# Editing a nanobody against an Immunity protein 63 domain-containing protein

The target was an Immunity protein 63 domain-containing protein from Bacteroidota, possibly a single domain of it.

Target sequence: MNLLTTLQQYTSQIMDDPLLSGGQQEQKMIQVFDLCHFIDVYDHSLEIVDYKHKICVVKDRGVRKGIYFCDLIYNTRYCFDKWFYRRENITTTRNQLKIKELWFVSVVESLLSDDLTDSRAFVQKNGVKNLYDQIFYFNFSQSIIKKIN

Starting nanobody (VHH): QVQLQESGGGLVQAGGSLRLSCAASGRTYGIQIMGWFRQAPGKEREFVAAIRMYRRSTKYVDSVKGRFTISRDNSKNTVYLEMNSLKPEDTAVYYCGASTGFNIVQFEPSNVLYWGQGTQVTVSS

Predicted complex (target, then binder):
């Protein structure tokens, strides 16, 4: 997959969509950048299926997986939406998206350290380990990905 | 297919301030990092500052930290460099650069995809 070409197509679609407000465009642009950047750092073999919804869908060697990006620094409305931390909603999402695994990615922007403290605290507070199959710390600024145990 | 146009350069006394602007036009979709480099006569082009266009990450060379501030206005596809407490060693041609790469830490001349024409900054003692 050519990530640059894919990114250019998706960003053009977002920015040219007349139904999106400027705020909606910014949120979707952040999501598509997070997804493409995560793939670039973690595993180039992941194929994007759906980037337009709050939970992105990829194929990992034929297996459908969902990815939810939570940006602790921008404090986005979606990251603090309790909907994503309730079992009923996660179960429904898995079924509707036909995914075998659901990944949680805690996005952090820091040039000074790759400290997982805030990400670990957020994961514990919201019971993320009970709801998501894989949990990642993603330092967007340094392009570092670590699993959260 | 992206054009970068710098403005705001000029002559200023040491201790003074300038604000540089870089407007991007054309097919700007996919640009993730914009920033500034500078080149003094006989020297290599060096990194000054960078910003992500859709996140808050910034990066500065150590010699300008606390004096220079990079910012952006995405509605105008424009990046700004506010330069305060200018020193004679800041004298250079300042170039705007843009990249589709994801890693702001690796924003270097070899990874810049689009360059501006440059704007002269001269700081007299």
């Amino acid at each position: 997959m050519n990530l640059l070409t894919t990114l250019q197509q998706y960003t053009s679609q977002i920015m040219d969509d007349p139904l999106l407000s400027g705020g909606q465009q910014e949120q979707k642009m952040i999501q598509v950048f997070d997804l493409c950047h995560f793939i670039d750092v973690y595993d180039h073999s992941l194929e994007i299926v759906d980037y337009k919804h709050k939970i992105c869908v990829v194929k990992d060697r034929g297996v459908r997986k969902g990815i939810y990006f939570c940006d602790l620094i921008y404090n986005t409305r979606y990251c603090f939406d309790k909907w994503f931390y309730r079992r009923e909603n996660i179960t429904t999402t898995r079924n509707q998206l036909k995914i075998k695994e659901l990944w949680f990615v805690s996005v952090v922007e820091s040039l000074l350290s790759d400290d997982l403290t805030d990400s670990r605290a957020f994961v514990q507070k919201n019971g993320v380990k009970n709801l998501y199959d894989q949990i990642f710390y993603f330092n967007f600024s340094q392009s570092i990905i670590k699993k959260i145990n | 297919q992206v054009q970068l146009q710098e403005s705001g350069g000029g002559l200023v006394q040491a201790g003074g301030s300038l604000r540089l602007s870089c407007a991007a036009s054309g097919r700007t979709y996919g640009i993730q990092i914009m920033g500034w480099f500078r080149q003094a006569p006989g020297k290599e082009r060096e990194f000054v500052a960078a910003i992500r266009m859709y996140r808050r990450s910034t990066k500065y060379v150590d010699s300008v930290k606390g004096r220079f501030t990079i910012s952006r206005d995405n509605s105008k596809n424009t990046v700004y460099l506010e330069m305060n407490s200018l020193k004679p060693e800041d004298t250079a041609v300042y170039y705007c650069g843009a990249s589709t790469g994801f890693n702001i830490v690796q924003f270097e001349p070899s990874n810049v995809l689009y360059w501006g024409q440059g704007t002269q900054v001269t700081v007299s003692s």

The target's site combined a largely hydrophobic helical surface, including L4, L7, M29 and F33, with the acidic D34, D40, D71 and E109 and a stretch from F140 to S143. Numbering is sequential along each chain and follows no antibody scheme.

Every structure here was predicted, and every verdict on binding was computed from those structures rather than measured. Each design was built on the best so far, called the reference, which at first was the starting nanobody.

## Design 1: R to K at position 55, F to Y at 102, V to A at 105

The binder's R55, in CDR2, formed salt bridges with target D34, D71 and E109. In CDR3, F102 lay against target L7, C36 and H37, while V105 only grazed target L111, S141 and Q142.

Together the edits were predicted to be harmful. The model could not place the binder with confidence, so although each edit looked conservative, none could be blamed individually.

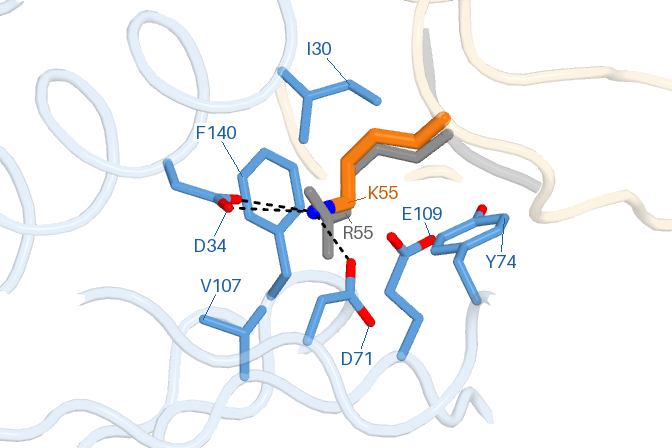
R to K at position 55 near target D34, D71 and E109, with the old side chain gray, the new one orange and target residues blue. Throughout, dashed lines are the polar contacts of just the one model drawn; some don't hold up in repeat predictions, and the text doesn't count them.

## Design 2: F to L at position 102

This edit replaced the ring resting on target L7, C36 and H37 with a smaller, branched side chain. The design was less likely to bind, by the model, and gave no reliable pose. Since leucine is also hydrophobic, the size or flat shape of phenylalanine probably mattered.

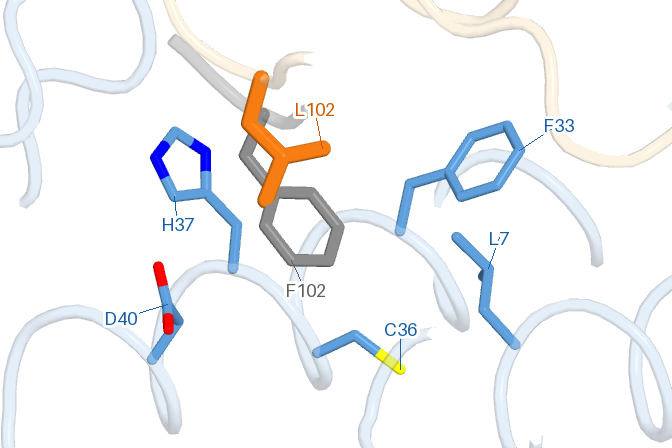
F to L at position 102 beside target L7, C36 and H37.

## Design 3: G to K at position 30, Y to T at 54, I to M at 104

The backbone of binder G30, in CDR1, hydrogen-bonded to target T11. Y54, in CDR2, leaned on target M29 and F33, and I104, in CDR3, touched target S141.

The combination was computed to be unfavorable, and the binder's placement was uncertain. Threonine may have covered too little of the hydrophobic patch, though the other edits could also have contributed.

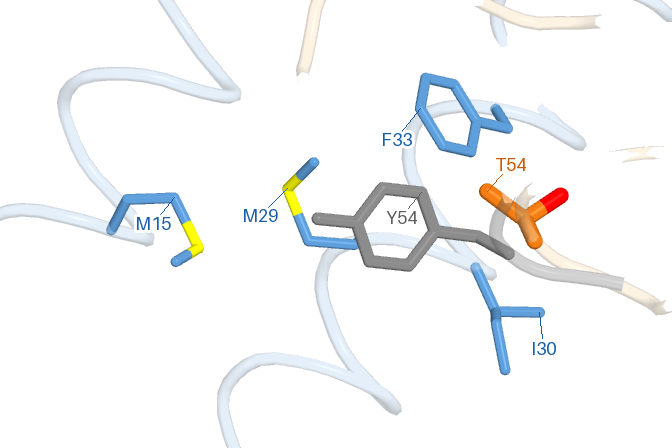
Y to T at position 54 near target M29 and F33.

## Design 4: G to D at position 30

Aspartate added a short acidic side chain where glycine had offered target T11 only a backbone hydrogen bond. The edit was predicted to be neutral and was not kept.

Binder D30 touched target L7 and hydrogen-bonded to Q8. Binder R27 also gained a hydrogen bond to target S12, and binder F102 reached target F33. The position evidently had room for a side chain, but the added contacts brought no clear advantage.

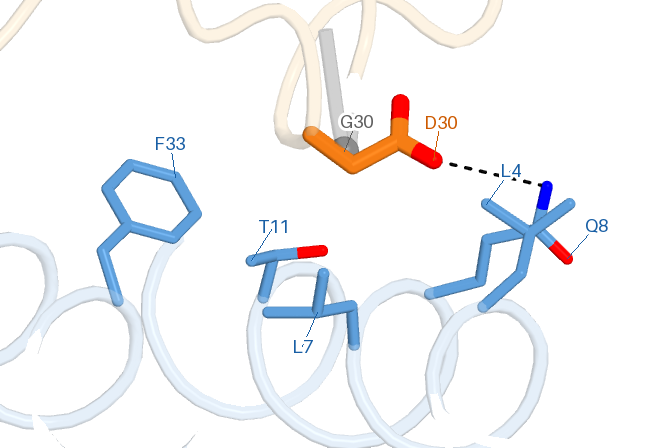
G to D at position 30 among target L7, Q8 and T11.

## Design 5: Y to A at position 29, Y to W at 54, R to G at 55

Binder Y29, in CDR1, lay along target S12, M15 and D16, hydrogen-bonding to the last. Y54 covered target M29 and F33, and R55 paired with the target's acidic cluster.

These edits were expected to reduce affinity, and no convincing complex emerged. Losing the arginine's charge was one plausible cause, inseparable here from the changes to the tyrosines.

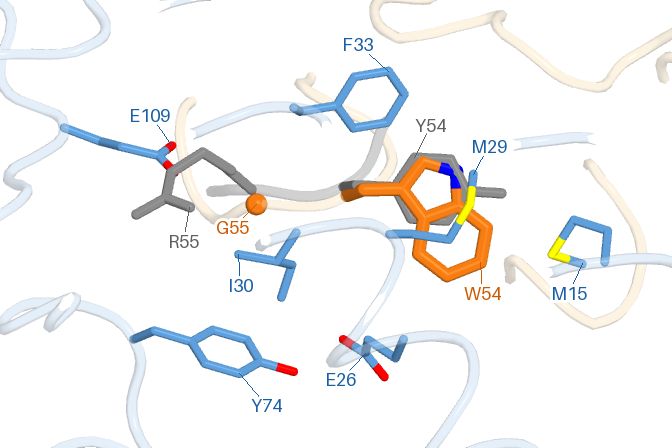
R to G at position 55 and Y to W at position 54, with target M29, F33, Y74 and E109.

## Design 6: R to K at position 52

Binder R52, in CDR2, rested against target F140. Lysine was predicted to be deleterious, leaving the pose unresolved. Positive charge alone was therefore insufficient. A flat, hydrogen-bonding end group may have suited this aromatic neighborhood better than lysine's ammonium.

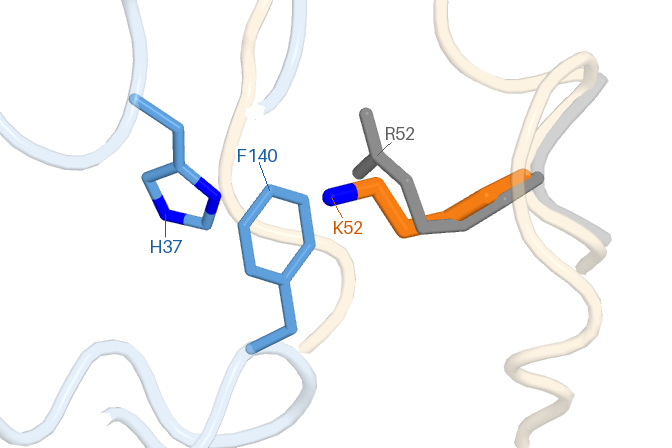
R to K at position 52 beside target H37 and F140.

## Design 7: Y to H at position 29, F to L at 102, N to Q at 103

Binder Y29 contacted target S12, M15 and D16. In CDR3, F102 met target L7, C36 and H37, and N103 hydrogen-bonded to target S143.

By the model, this design was less likely to bind, and it had no dependable pose. Leucine at 102 had been unfavorable alone and might have accounted for the result, which said little about the other edits.

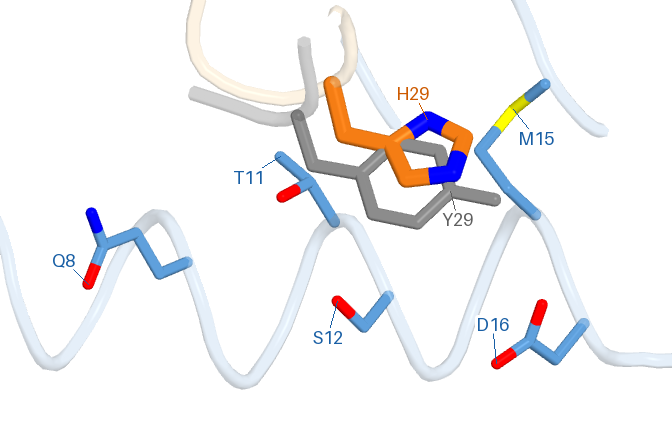
Y to H at position 29 near target S12, M15 and D16.

## Design 8: S to R at position 57

The hydroxyl of binder S57, in CDR2, hydrogen-bonded to target E109. Arginine there was predicted to be harmful, and the model found no trustworthy arrangement. Its charge complemented the glutamate, but it was probably too long for a space that suited a short hydroxyl-bearing residue.

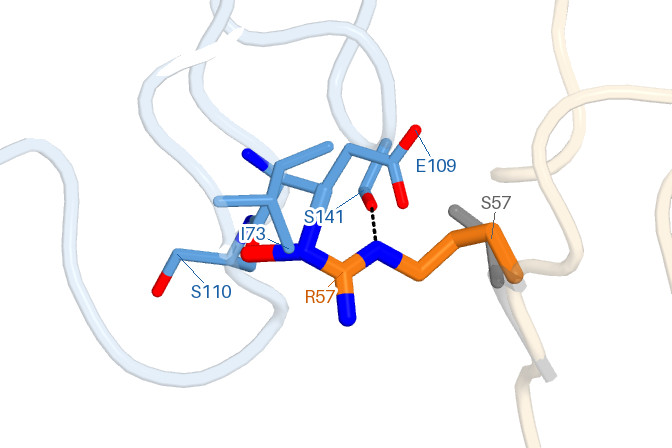
S to R at position 57 near target E109 and S141.

## Design 9: Y to I at position 54

Isoleucine replaced the ring lying on target M29 and F33. The edit was computed to be unfavorable, with no well-defined complex. A short, branched side chain presumably could not reproduce tyrosine's reach and fit against methionine and phenylalanine.

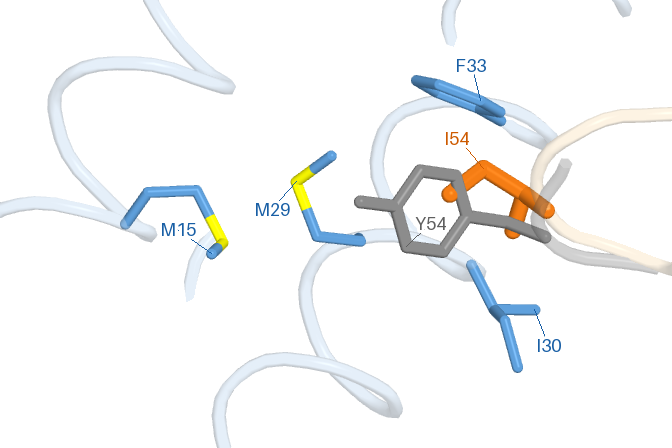
Y to I at position 54 beside target M29 and F33.

## Design 10: R to W at position 55

Besides its salt bridges, binder R55 pressed against target Y74, E109 and F140. Tryptophan was expected to reduce affinity, and the binder could not be reliably positioned. Aromatic bulk apparently was no substitute for a flexible, positively charged side chain among carboxylates.

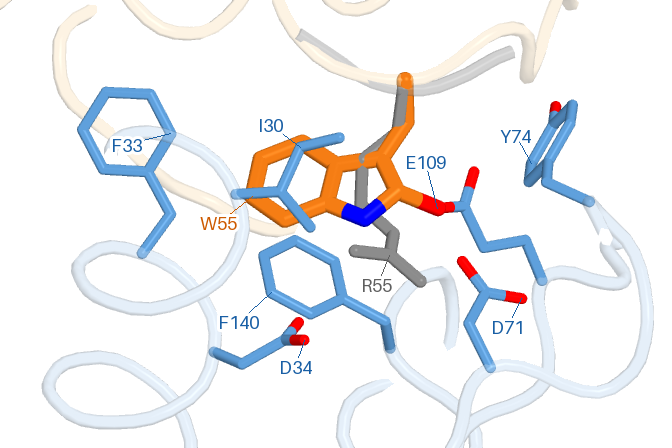
R to W at position 55 among target D34, D71, Y74, E109 and F140.

## Design 11: Y to N at position 29, G to D at 30, R to Q at 52

In the reference, still the starting nanobody, Y29 lay along target S12, M15 and D16, G30 bonded to target T11, and R52 touched target F140. The set was predicted to be beneficial and became the reference.

Binder N29 hydrogen-bonded to target T11, S12 and the backbone of Q8, and binder D30 also bonded to Q8. Q52 kept the contact with target F140, so that contact needed no charge. In CDR3, F102 gained target F33 and N103 gained target Q142. Short polar residues may have matched the helix's polar groups better, but no single edit could be credited, and D30 alone had been neutral.

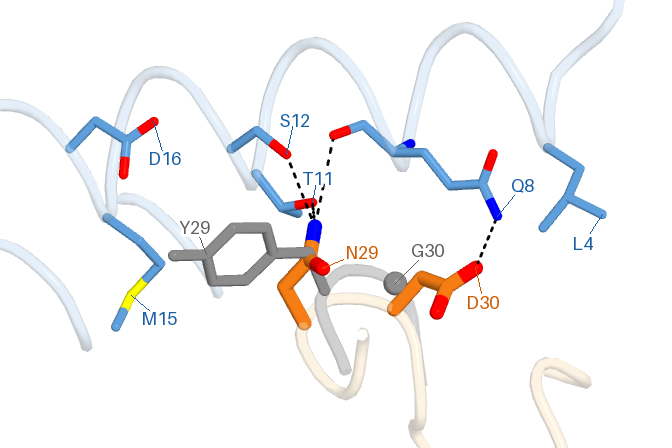
Y to N at position 29 and G to D at position 30, with target Q8, T11 and S12.

## Design 12: S to T at position 57

Binder S57 now hydrogen-bonded to target E109 and S141. Threonine was predicted to be helpful and was carried forward.

T57 preserved those bonds and added contact with target L111, probably the benefit of keeping the hydroxyl while adding a methyl group. Elsewhere, binder F102 reached target F140, and binder N29 lost its bond to the backbone of target Q8.

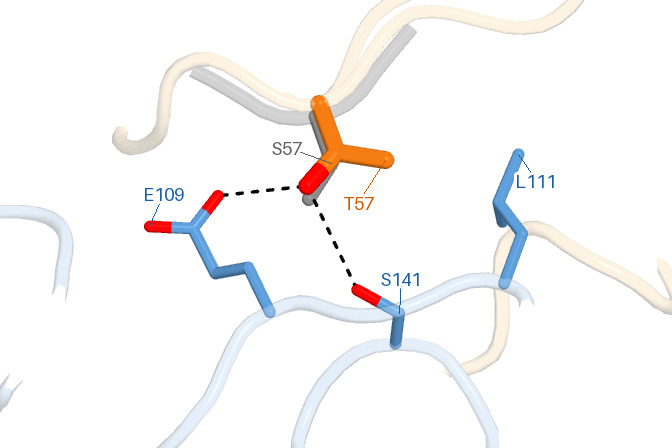
S to T at position 57 beside target E109, L111 and S141.

## Design 13: M to R at position 53, N to Q at 103, E to S at 108

Binder N103 lay against target Q142 and S143, hydrogen-bonding to the Q142 backbone. Neither M53 in CDR2 nor E108 in CDR3 touched the target consistently. This design was more likely to bind, by the model, and all three edits entered the reference.

Q103 hydrogen-bonded to target D40 and touched V41 and S143, while binder R53 and S108 still made no lasting contact. The pose shifted: binder Q52 moved from target F140 to F33, binder Q32 reached target L7, and binder R55 gave up target E109 while gaining I30. Glutamine's extra reach offered a plausible explanation, although indirect effects of the other edits could not be excluded.

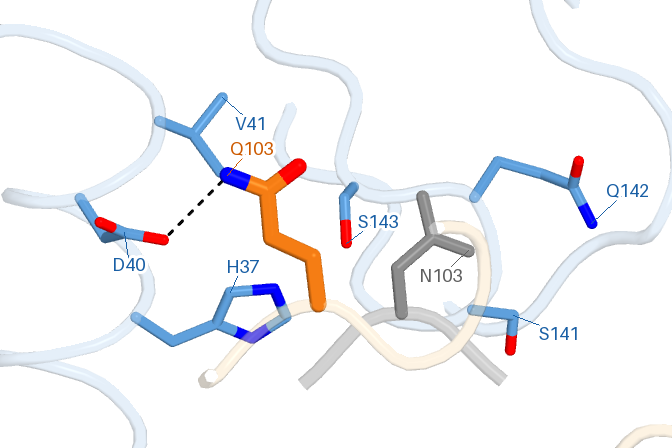
N to Q at position 103 near target D40, V41, Q142 and S143.

## Design 14: Q to L at position 32

Binder Q32, in CDR1, sat against target L7 and F33. Leucine was expected to enhance affinity, and this design became the reference.

L32 nestled against target L4 and L7, whose nonpolar side chains probably suited it better than they had an amide. Binder Y54 also gained target T11, while binder D30 lost its hold on target Q8, suggesting that this hydrogen bond was dispensable.

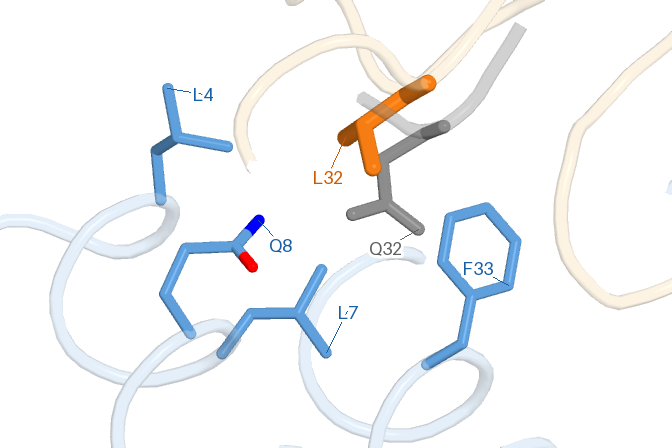
Q to L at position 32 beside target L4, L7 and F33.

## Design 15: Y to D at position 54, R to I at 55, F to Y at 102

Binder Y54 touched target T11, M29 and F33, and binder R55 formed salt bridges with target D34 and D71. F102 was surrounded by target L3, L4, L7, F33, C36, H37 and D40.

The edits were predicted to be strongly deleterious, gave no credible pose and were discarded. Possible causes included a charge against a hydrophobic patch, lost salt bridges and a hydroxyl crowding the ring's pocket, but their shares could not be separated.

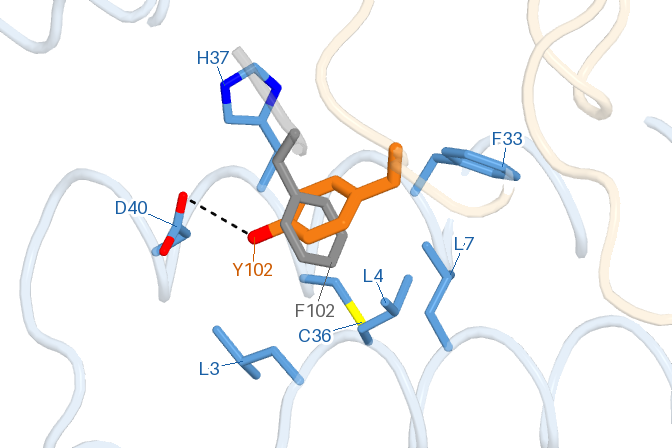
F to Y at position 102 among target L3, L4, L7, F33, C36, H37 and D40.

## The final design and what the target favored

Design 14 was the best overall and, by the model, far more likely to bind than the start. It carried the new residues N29, D30, L32, Q52, R53, T57, Q103 and S108.

Final sequence: QVQLQESGGGLVQAGGSLRLSCAASGRTNDILIMGWFRQAPGKEREFVAAIQRYRRTTKYVDSVKGRFTISRDNSKNTVYLEMNSLKPEDTAVYYCGASTGFQIVQFSPSNVLYWGQGTQVTVSS

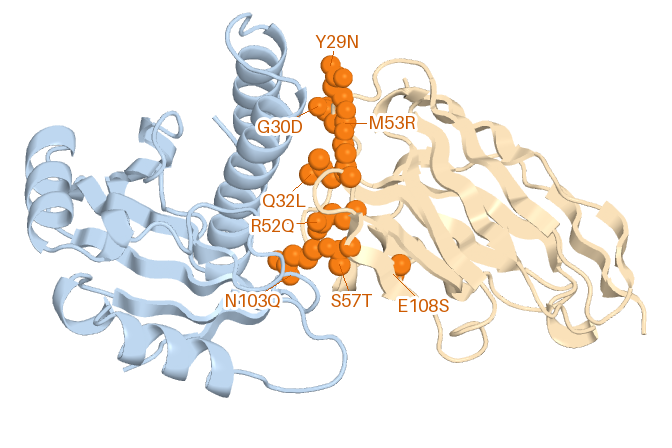
The final complex, with the target pale blue, the binder pale orange and side chains that differ from the start as orange spheres.

The predictions favored a hydrophobic center: binder F102 among the target's helices, Y54 on target M29 and F33, and L32 on target L4 and L7. Beside it they favored arginine at 55, facing target D34 and D71, and a small hydroxyl-bearing threonine at 57, which ended against target F140 and S141. The binder's polar N29, D30, Q52 and Q103 completed the interface with its unchanged T100 and V105, though those polar edits were favored only in combinations.

The predictions argued against aliphatic replacements for the binder's rings at 54 and 102, lysine at 52, a long side chain such as arginine at 57, and giving up the arginine at 55.